# Fitting a minibinder to a DUF4265 protein

The surface in question belongs to a DUF4265 domain-containing protein from Intrasporangium. It offers an exposed strand edge, a neighbouring helix with acidic side chains, and an aromatic patch. A 72-residue minibinder covers it, pairing its own second strand with that edge.

Target sequence: MRRSVDTTVLSVSDSKSMVQVRFHLVPDAQARTSVESEGLWASDLGDGTFRLANVPWFVTGVAFDDIVEAETGADGRLWVTRVRQWSGRNVVRVSLNVQGDPDAVVEHVGTEFTNLGVDAEGMGPPSWMLALDIPAEADLGAIKSLLRAGAEAGRWTFEEACVGARWDDL

Starting binder: MKKYFIKIRFNDPDFMFGNILYIFGISPRPIPIDIDDVKYIKIKDEDGKEKEVDDDNEDDLKDLLKDYLIPL

Predicted starting complex, target first:
């Protein structure tokens, strides 16, 4: 559980080796969001490329563990110029229809997906969203079935933010 | 695989996309926010063990996070 003496070198080293890379967001036609960019933590690979270490909340076409190219802009920030290598991981964002205690609903929904090997980051209020990080080797059929069943039951809507051909064929 | 659920509340209630962050995971990953913005953390592991720590106990916060996330 807790290690009393070992502040693991991995935890400290990983945090010091991480940089933020930033994505320009495509403006929403409704102008609903004022968010113009999204920053993700990434490992610097040393050749102008970076490996993403967070699941995207807003940007589409990008997944956890993707390798991206980025360049320092005039503002001193690293701006992503393209995705060099897709990790094979899928990203689906789930907008929850919360009835009752929001914490209990979010915990229950998150547990359903982690039981299928999916990691997630979520946020709220006033609305509640989970960004699902789906490993390439996960049971994509089972995950897609859960998403569809929840949508049919009115538990959520979902967005396929970054998905590949295997996901599409299911 | 070891699963966890983390709920984090921030000091700033005016976050545009919410002041509560939920993290569900099987593997460690960097916390997507600055730990200095954290007001309170609740963690539940796969065995159902719960721990709740607020910002009055910063050392306990850091110790708790080391088992589940990569602090930044």
């Amino acid at each position: 559980m807790r290690r009393s003496v070992d502040t693991t070198v991995l935890s400290v080293s990983d945090s010091k080796s991480m940089v933020q890379v930033r994505f320009h967001l495509v403006p929403d036609a409704q102008a609903r969001t004022s968010v113009e960019s999204e920053g993700l933590w990434a490992s610097d690979l040393g050749d102008g490329t970076f490996r993403l270490a967070n699941v995207p909340w807003f940007v589409t076409g990008v997944a956890f563990d993707d390798i991206v190219e980025a360049e320092t802009g005039a503002d001193g920030r690293l701006w992503v110029t393209r995705v060099r290598q897709w990790s094979g991981r899928n990203v689906v964002r789930v907008s929850l229809n919360v009835q009752g205690d929001p914490d209990a609903v979010v915990e229950h929904v998150g547990t359903e997906f982690t039981n299928l090997g999916v990691d997630a980051e979520g946020m709220g209020p006033p609305s509640w969203m989970l960004a699902l990080d789906i490993p390439a080797e996960a049971d994509l059929g089972a995950i897609k079935s859960l998403l569809r069943a929840g949508a049919e039951a009115g538990r959520w809507t979902f967005e396929e933010a970054c998905v590949g051909a295997r996901w599409d064929d299911l | 695989m070891k699963k966890y659920f983390i709920k984090i509340r921030f000091n700033d209630p005016d976050f545009m996309f919410g002041n509560i962050l939920y993290i569900f995971g099987i593997s460690p990953r960097p916390i997507p926010i600055d730990i200095d913005d954290v007001k309170y953390i609740k963690i539940k592991d796969e065995d159902g063990k719960e721990k709740e720590v607020d910002d009055d106990n910063e050392d306990d916060l850091k110790d708790l996070l080391k088992d589940y996330l990569i602090p930044l």

All structures and binding effects here are computed predictions, not laboratory measurements. Each trial mutates the best binder so far, called the parent.

## The paired strand and its neighbouring loops

Problem 1. Binder Leu72, at the C-terminus, rests on target Met18 and Trp41, while helical Leu64 has no lasting contact. Which way do Leu64→Tyr and Leu72→Phe push binding?

Solution. Nowhere much, by prediction, so the parent stays. Phe72 trades target Trp41 for Ser15, the pose shifts, and binder Pro30 loses its contacts.

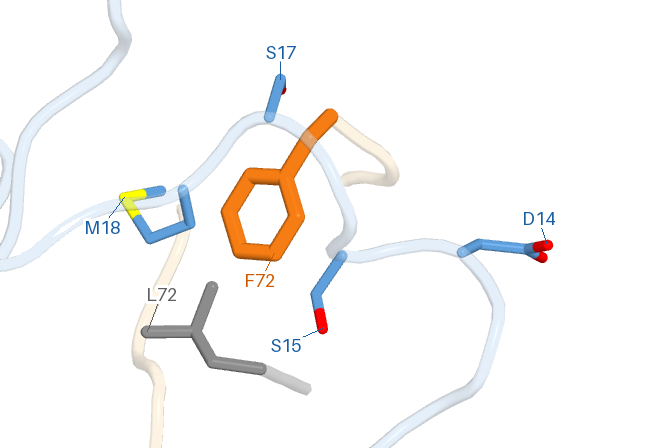
Leu72→Phe near target Ser15 and Met18, with the old binder overlaid on the new pose (old side chain gray, new orange, target residues blue). These views use one predicted model apiece and draw its polar contacts as dashes; the discussion ignores those that don't recur across predictions.

Problem 2. Binder loop residue Met16 grazes target Val35; Ile20, on the paired strand, makes a backbone hydrogen bond to target Gly124 and leans on Pro125. Does the Met16→Phe, Ile20→Thr variant bind more tightly or more loosely?

Solution. More tightly, as modelled, and it becomes the parent. Phe16 meets target Thr33 and Val35, while Thr20 keeps the backbone bond but leaves Pro125. In the shifted pose, binder Arg9 forms a salt bridge with target Asp103. Either mutation could be responsible.

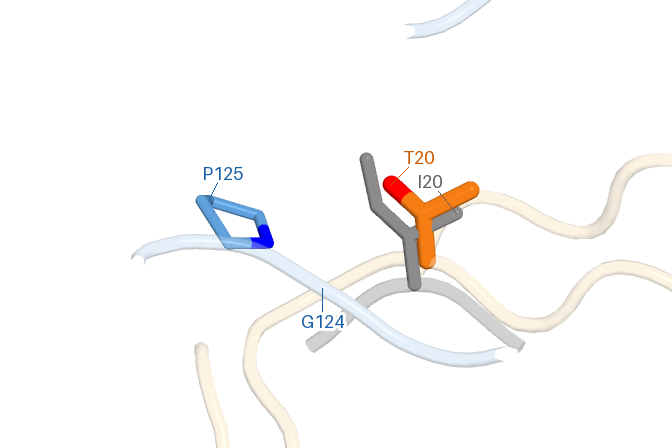
Ile20→Thr beside target Gly124 and Pro125.

Problem 3. Binder Phe17, on the same strand, touches target Phe58 and Met123 and bonds to Gly124; loop residue Asp14 has no steady partner. If the parent acquires Asp14→Glu and Phe17→Tyr, where does binding move?

Solution. Predicted binding stays about flat, and neither is kept. Tyr17 retains the packing and adds target Trp57 but loses the backbone bond, perhaps an even trade.

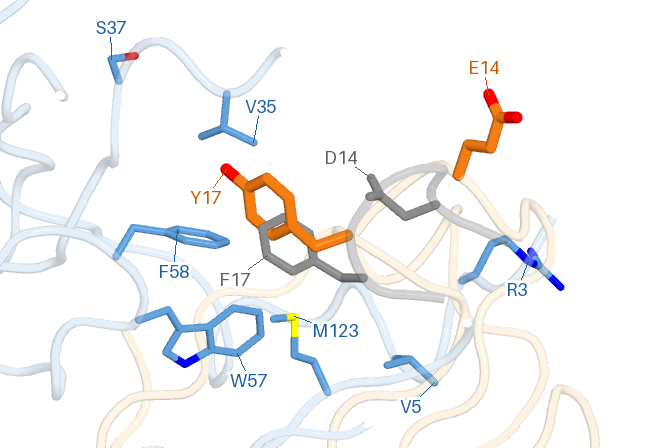
Phe17→Tyr and Asp14→Glu, with target Arg3, Trp57, Phe58 and Met123.

## The long loop and the tail

Problem 4. In the binder's long loop, Arg29 touches target Phe64 and forms salt bridges with Asp119 and Asp133, close to positive Arg89. Binder Pro71, in the tail, touches target Leu10. Any benefit from Arg29→Lys with Pro71→Leu?

Solution. Yes, a predicted benefit, and both carry forward. Lys29 gives up the bridges and hydrogen-bonds to the backbone of target Ala120; Leu71 keeps the tail's contact. Less repulsion from target Arg89 may contribute, though neither mutation is tested alone.

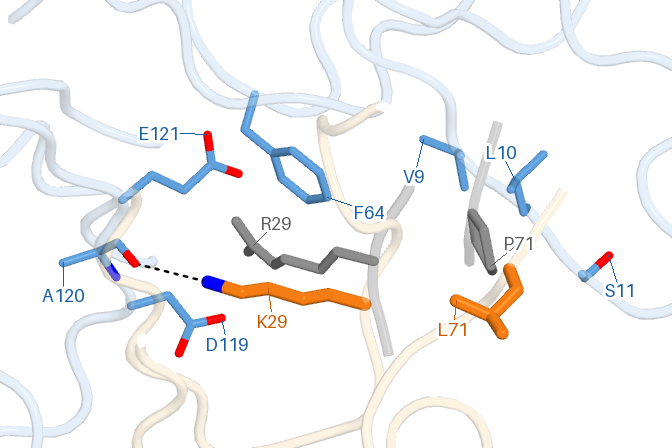
Arg29→Lys and Pro71→Leu, with target Leu10, Phe64, Asp119 and Ala120.

Problem 5. Binder Leu72 lies against target Met18 and Trp41, and its backbone bonds to target Leu10. Where does Leu72→Pro land relative to the parent?

Solution. Above it in predicted binding, making a new parent. Pro72 stays on target Trp41 and moves its backbone bond to Ser11, while binder Phe17 gains target Arg3. Proline's ring restricts the backbone, which may steady the tail.

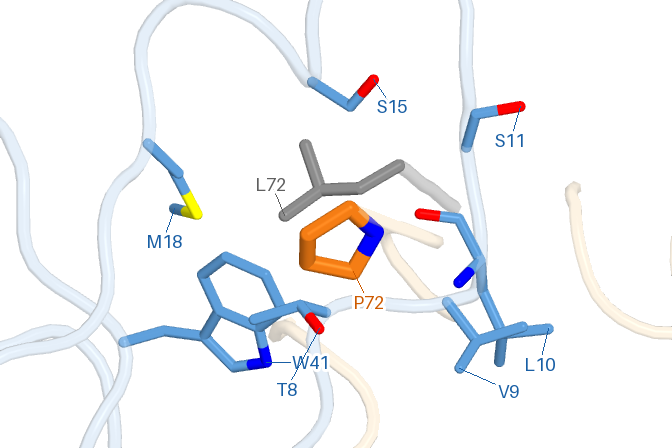
Leu72→Pro among target Leu10, Ser11, Met18 and Trp41.

## The acidic helix and the loop contacts

Problem 6. Binder Lys44, on the third strand, forms a salt bridge with Glu107 of the target helix; loop residue Asp34 touches target Val9. Do Asp34→Ser and Lys44→Asp hurt or help?

Solution. They hurt predicted binding badly and are dropped. Ser34 loses its contact, and Asp44 puts a negative charge beside target Glu107. Turning attraction into repulsion is a plausible cause, though Ser34 may share the blame.

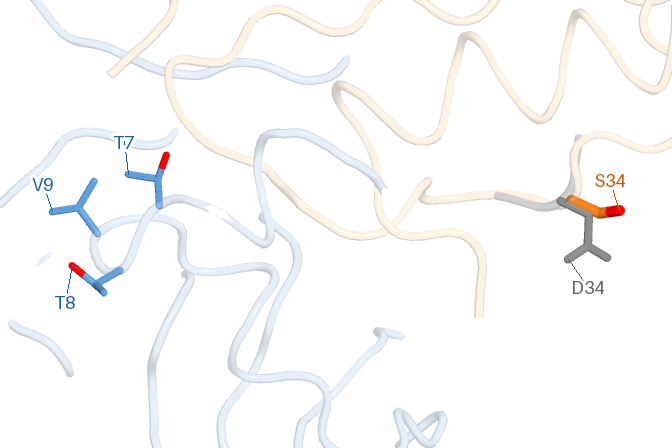
Asp34→Ser beside target Thr7, Thr8 and Val9.

Problem 7. Binder Phe5, on the first strand, lies against target Glu107, and Lys29 bonds to target Ala120. In which direction do Phe5→Met and Lys29→Glu push binding?

Solution. Sharply downward in the prediction, so the parent stands. Met5 keeps its contact, but Glu29 loses the bond and settles on target Ala53. Hydrogen bonds from binder Lys3 and Phe17 also go. An acid may be unwelcome near target Asp119 and Glu121.

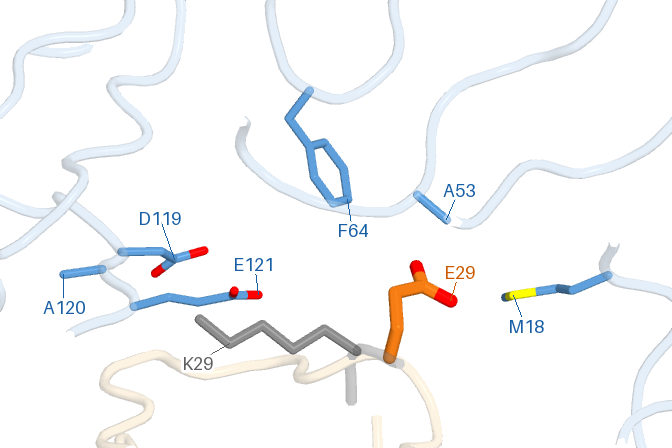
Lys29→Glu, with target Ala53, Asp119, Ala120 and Glu121.

Problem 8. Binder Tyr22, on the paired strand, nestles against target Val106 and hydrogen-bonds to Asp103 and Trp128. Binder Pro30 touches target Met18, Trp41 and Ala53, and third-strand Tyr40 skims target Asp103. With Tyr22→Phe, Pro30→Val and Tyr40→Arg, is binding tighter or looser?

Solution. Far looser, as computed, and none is kept. Phe22 lacks the hydroxyl and its bonds, Val30 preserves proline's contacts, and Arg40 finds no partner. The pose shifts, and binder Lys7 and Arg9 lose contacts with target Asp103. The missing hydroxyl is a suspect, but is not isolated.

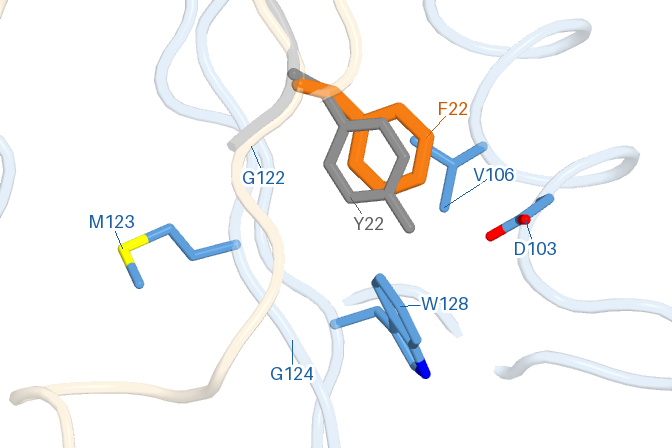
Tyr22→Phe among target Asp103, Val106 and Trp128.

Problem 9. Binder Lys3, near the N-terminus, touches target Thr114 and bonds to Asn115. Binder Pro30 adds to its packing a backbone bond with target Asn54. Suppose the parent takes Lys3→Tyr and Pro30→Trp: which way does binding go?

Solution. Steeply down, by prediction, so both are discarded. Tyr3 only brushes target Thr114, and Trp30 loses target Ala53 and Asn54. The pose moves and neighbouring loop contacts break, suggesting that tryptophan is too bulky here.

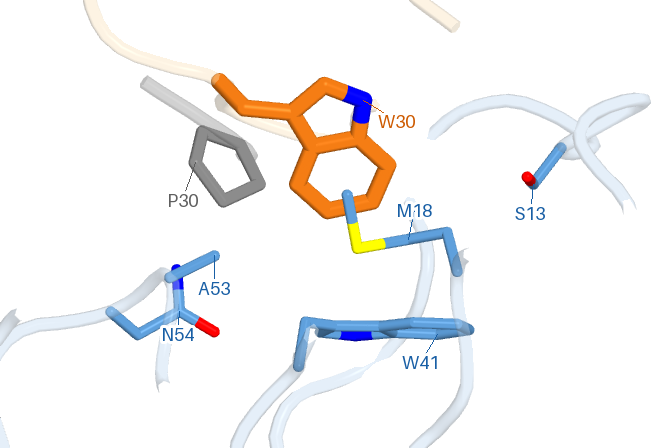
Pro30→Trp, with target Met18, Trp41, Ala53 and Asn54.

Problem 10. Binder Ile70, in the tail, just reaches target Met18. Is anything gained from Ile70→Leu?

Solution. No, it is a predicted liability and is left behind. Leu70 grazes target Val12 instead, and binder Pro30 comes off target Met18. The effect may be indirect, since such faint tail contacts explain little.

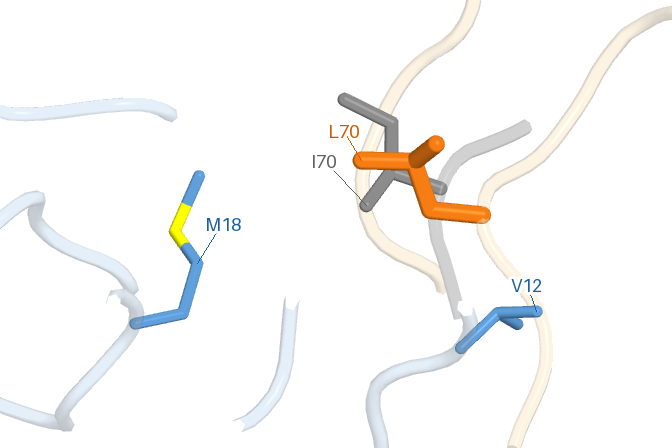
Ile70→Leu near target Val12 and Met18.

Problem 11. Binder Lys3 and Lys29 bond to target Asn115 and Ala120 respectively, and loop residue Pro32 sits against target Trp57 and Glu121. Where does a variant with Lys3→His, Lys29→Ala and Pro32→Ile land?

Solution. Far below the parent in modelled binding, and it is set aside. Both lysines' bonds vanish, the pose shifts, and Ile32 turns to target Thr8, Val9, Leu10 and Trp41. These new contacts apparently cannot repay the losses.

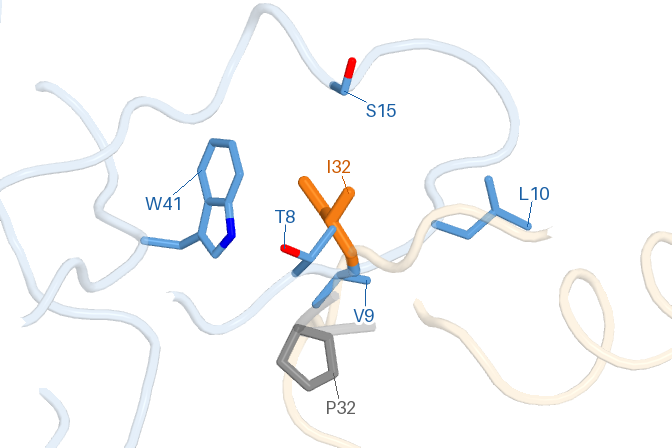
Pro32→Ile near target Thr8, Val9, Leu10 and Trp41, with the old binder overlaid on the new pose.

## The strand edge and the aromatic patch

Problem 12. Binder Thr20 meets the target through its backbone bond to Gly124. Does Thr20→Phe help or hurt?

Solution. It hurts predicted binding, so threonine stays. Phe20 adds packing against target Pro125, but the pose shifts, costing binder Arg9 its salt bridge and Phe17 its backbone bond. A hydrophobic group here may pull the binder out of a better alignment.

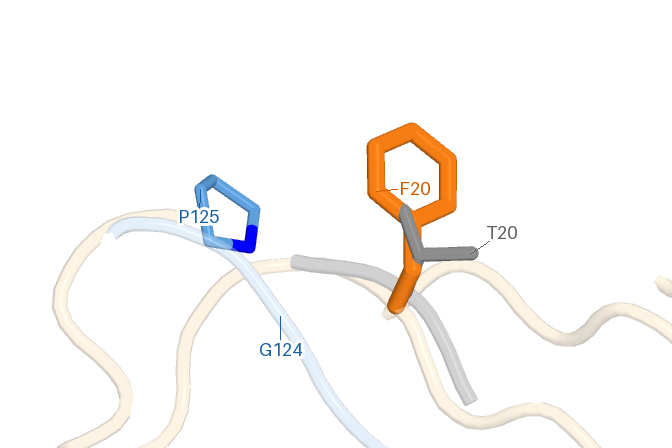
Thr20→Phe beside target Gly124 and Pro125.

Problem 13. Binder Asp14 now touches target Arg3; binder Phe17 meets target Arg3, Trp57 and Met123; binder Tyr22 bonds to target Asp103 and Trp128. Which way do Asp14→Gly, Phe17→Trp and Tyr22→Ser push binding?

Solution. Downward, as computed, and the parent remains. Gly14 loses contact, and Trp17 loses target Arg3 and the bond to Gly124. Ser22 holds only target Gly122, probably being too short to fill tyrosine's place, though any of the mutations could contribute.

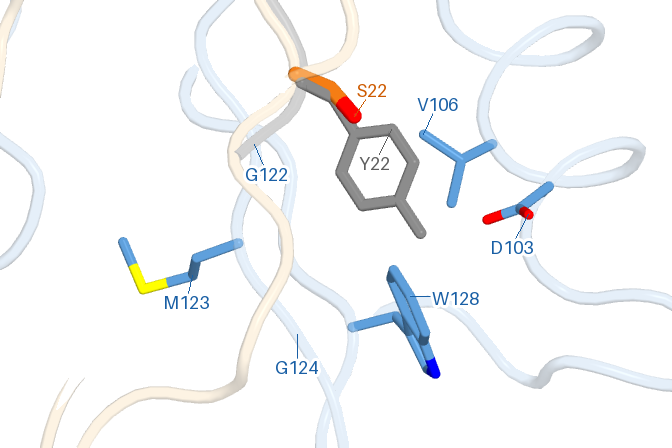
Tyr22→Ser among target Asp103, Val106, Gly122 and Trp128.

Problem 14. The binder's Phe15 (loop), Ile23 (paired strand) and Leu71 (tail) lightly brush target Arg32, Ala120 and Ser11 respectively. Do Phe15→Asp, Ile23→Leu and Leu71→Phe tighten or loosen binding?

Solution. They tighten it, by prediction, and all enter the parent. Leu23 settles against target Glu121, Asp15 grazes target Ser34, and Phe71 has no lasting contact. Binder Lys42 gains a salt bridge to target Glu107, although binder Glu50 also nears that acid. The new packing and bridge may explain the gain.

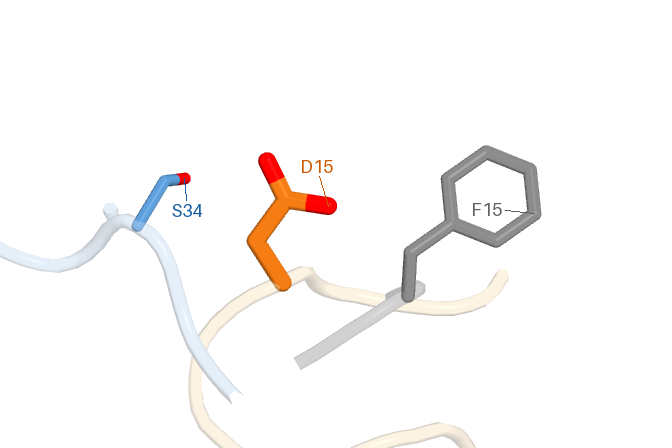
Phe15→Asp near target Ser34.

Problem 15. Binder Phe24, on the paired strand, lies against target Val106, Glu107, Gly110, Ala120 and Leu130. Binder Tyr22 spans target Asp103 and Trp128, while Tyr40 barely reaches the former. If the parent acquires Tyr22→Glu, Phe24→Leu and Tyr40→Trp, where does binding move?

Solution. Far downward in the prediction, and none is retained. No reliable pose emerges, so the new contacts are unknown. Removing both central rings while placing an acid near target Asp103 plausibly undermines the interface.

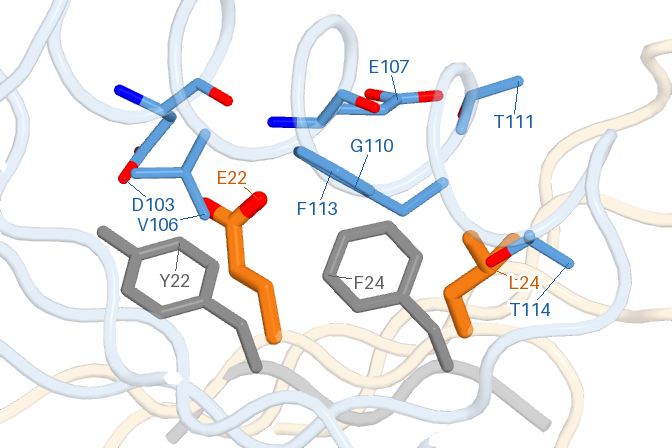
Tyr22→Glu and Phe24→Leu near target Asp103, Val106, Glu107 and Gly110, with the variant overlaid on the earlier pose.

Problem 16. In the binder's long loop, Pro28 has no steady partner, while Pro32 touches target Trp57 and Glu121. Any benefit from Pro28→Leu and Pro32→Ala?

Solution. None: predicted binding falls, and the prolines stay. Leu28 finds no partner, Ala32 merely skims target Trp41, and binder Lys42 loses its bridge. Lost packing and a floppier loop could both matter.

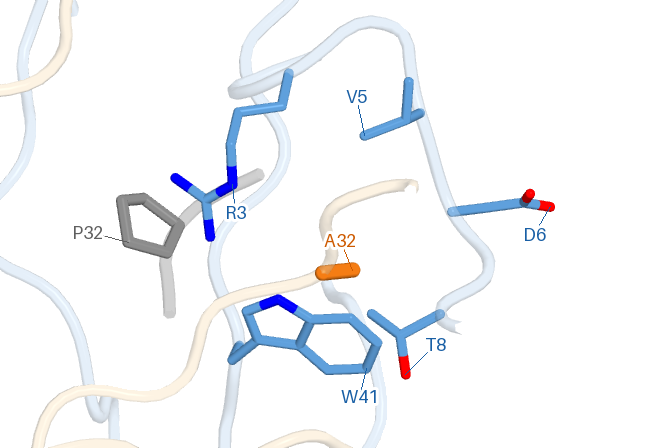
Pro32→Ala near target Val5, Thr8 and Trp41, with the old binder overlaid on the new pose.

Problem 17. Binder Phe16 covers target Val35, Trp57 and Phe58, and binder Phe17 covers target Trp57 and Met123. Where do Phe16→Tyr and Phe17→Asn leave the design relative to the parent?

Solution. Below it in computed binding, so neither is adopted. In a shifted pose, Tyr16 has no lasting contact, and Asn17 has only faint ones, without the bond to target Gly124. This patch seems to prefer hydrophobic cover.

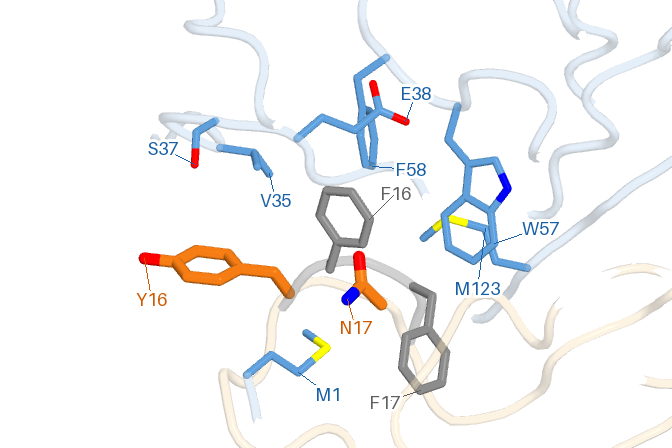
Phe16→Tyr and Phe17→Asn, with target Val35, Trp57, Phe58 and Met123.

Problem 18. Binder Thr20 still pairs with the backbone of target Gly124. Does Thr20→Ile, restoring the starting residue, hurt or help?

Solution. It hurts predicted binding greatly and is rejected. Ile20 regains target Pro125, but binder Arg9 loses its bridge to target Asp103, and binder Phe16 leaves target Val35 and Phe58. As with phenylalanine at position 20, local packing seems to cost contacts elsewhere. This suggests that threonine contributes to the gain in trial 2.

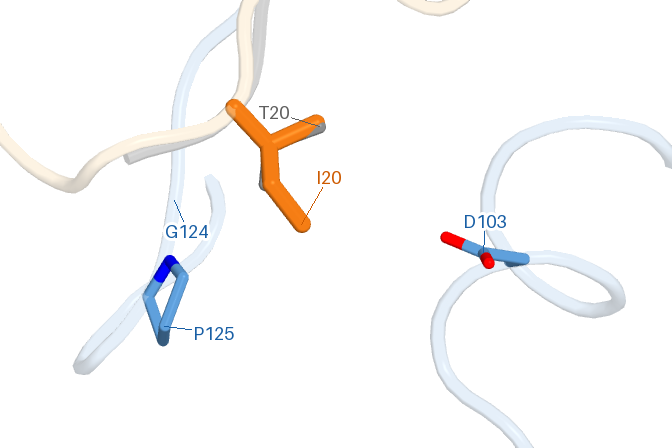
Thr20→Ile, with target Asp103, Gly124 and Pro125.

## The whole interface

The best design comes from trial 14 and is predicted to bind far better than the start. It carries Phe15→Asp, Met16→Phe, Ile20→Thr, Ile23→Leu, Arg29→Lys, Pro71→Phe (by way of leucine) and Leu72→Pro.

Final binder: MKKYFIKIRFNDPDDFFGNTLYLFGISPKPIPIDIDDVKYIKIKDEDGKEKEVDDDNEDDLKDLLKDYLIFP

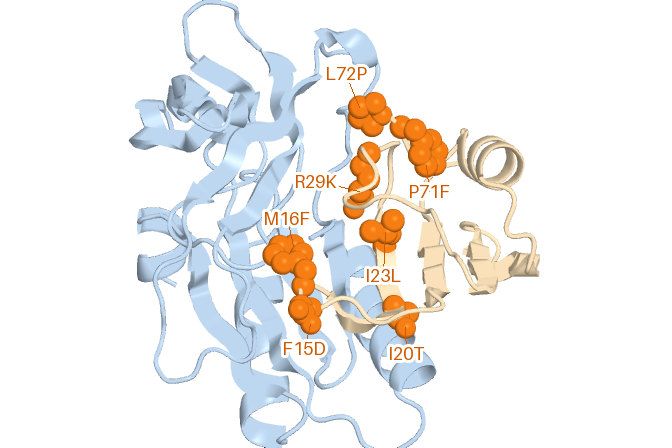
The final complex, with the target pale blue, the binder pale orange and side chains that differ from the start as orange spheres.

The predictions favor a binder strand paired with target Ala120, Gly122 and Gly124, carrying tyrosine at 22 and phenylalanine at 24 toward the helix. They favor aromatic rings at binder positions 16 and 17 over the patch around target Trp57. Along the helix, they favor positive partners: binder Lys7 and Arg9 for target Asp103, and binder Lys42 and Lys44 for target Glu107.

Single mutations give the clearest support to binder Thr20, Pro72 and Ile70. The case for lysines at 3 and 29 and prolines at 30 and 32, like that for the rings and for Lys44, rests on combined mutations and is less certain.

The predictions argue against acids at binder positions 22, 29 and 44, a bulky ring at 30, and isoleucine or phenylalanine at 20. An added contact appears worthwhile only when the rest of the interface can accommodate it.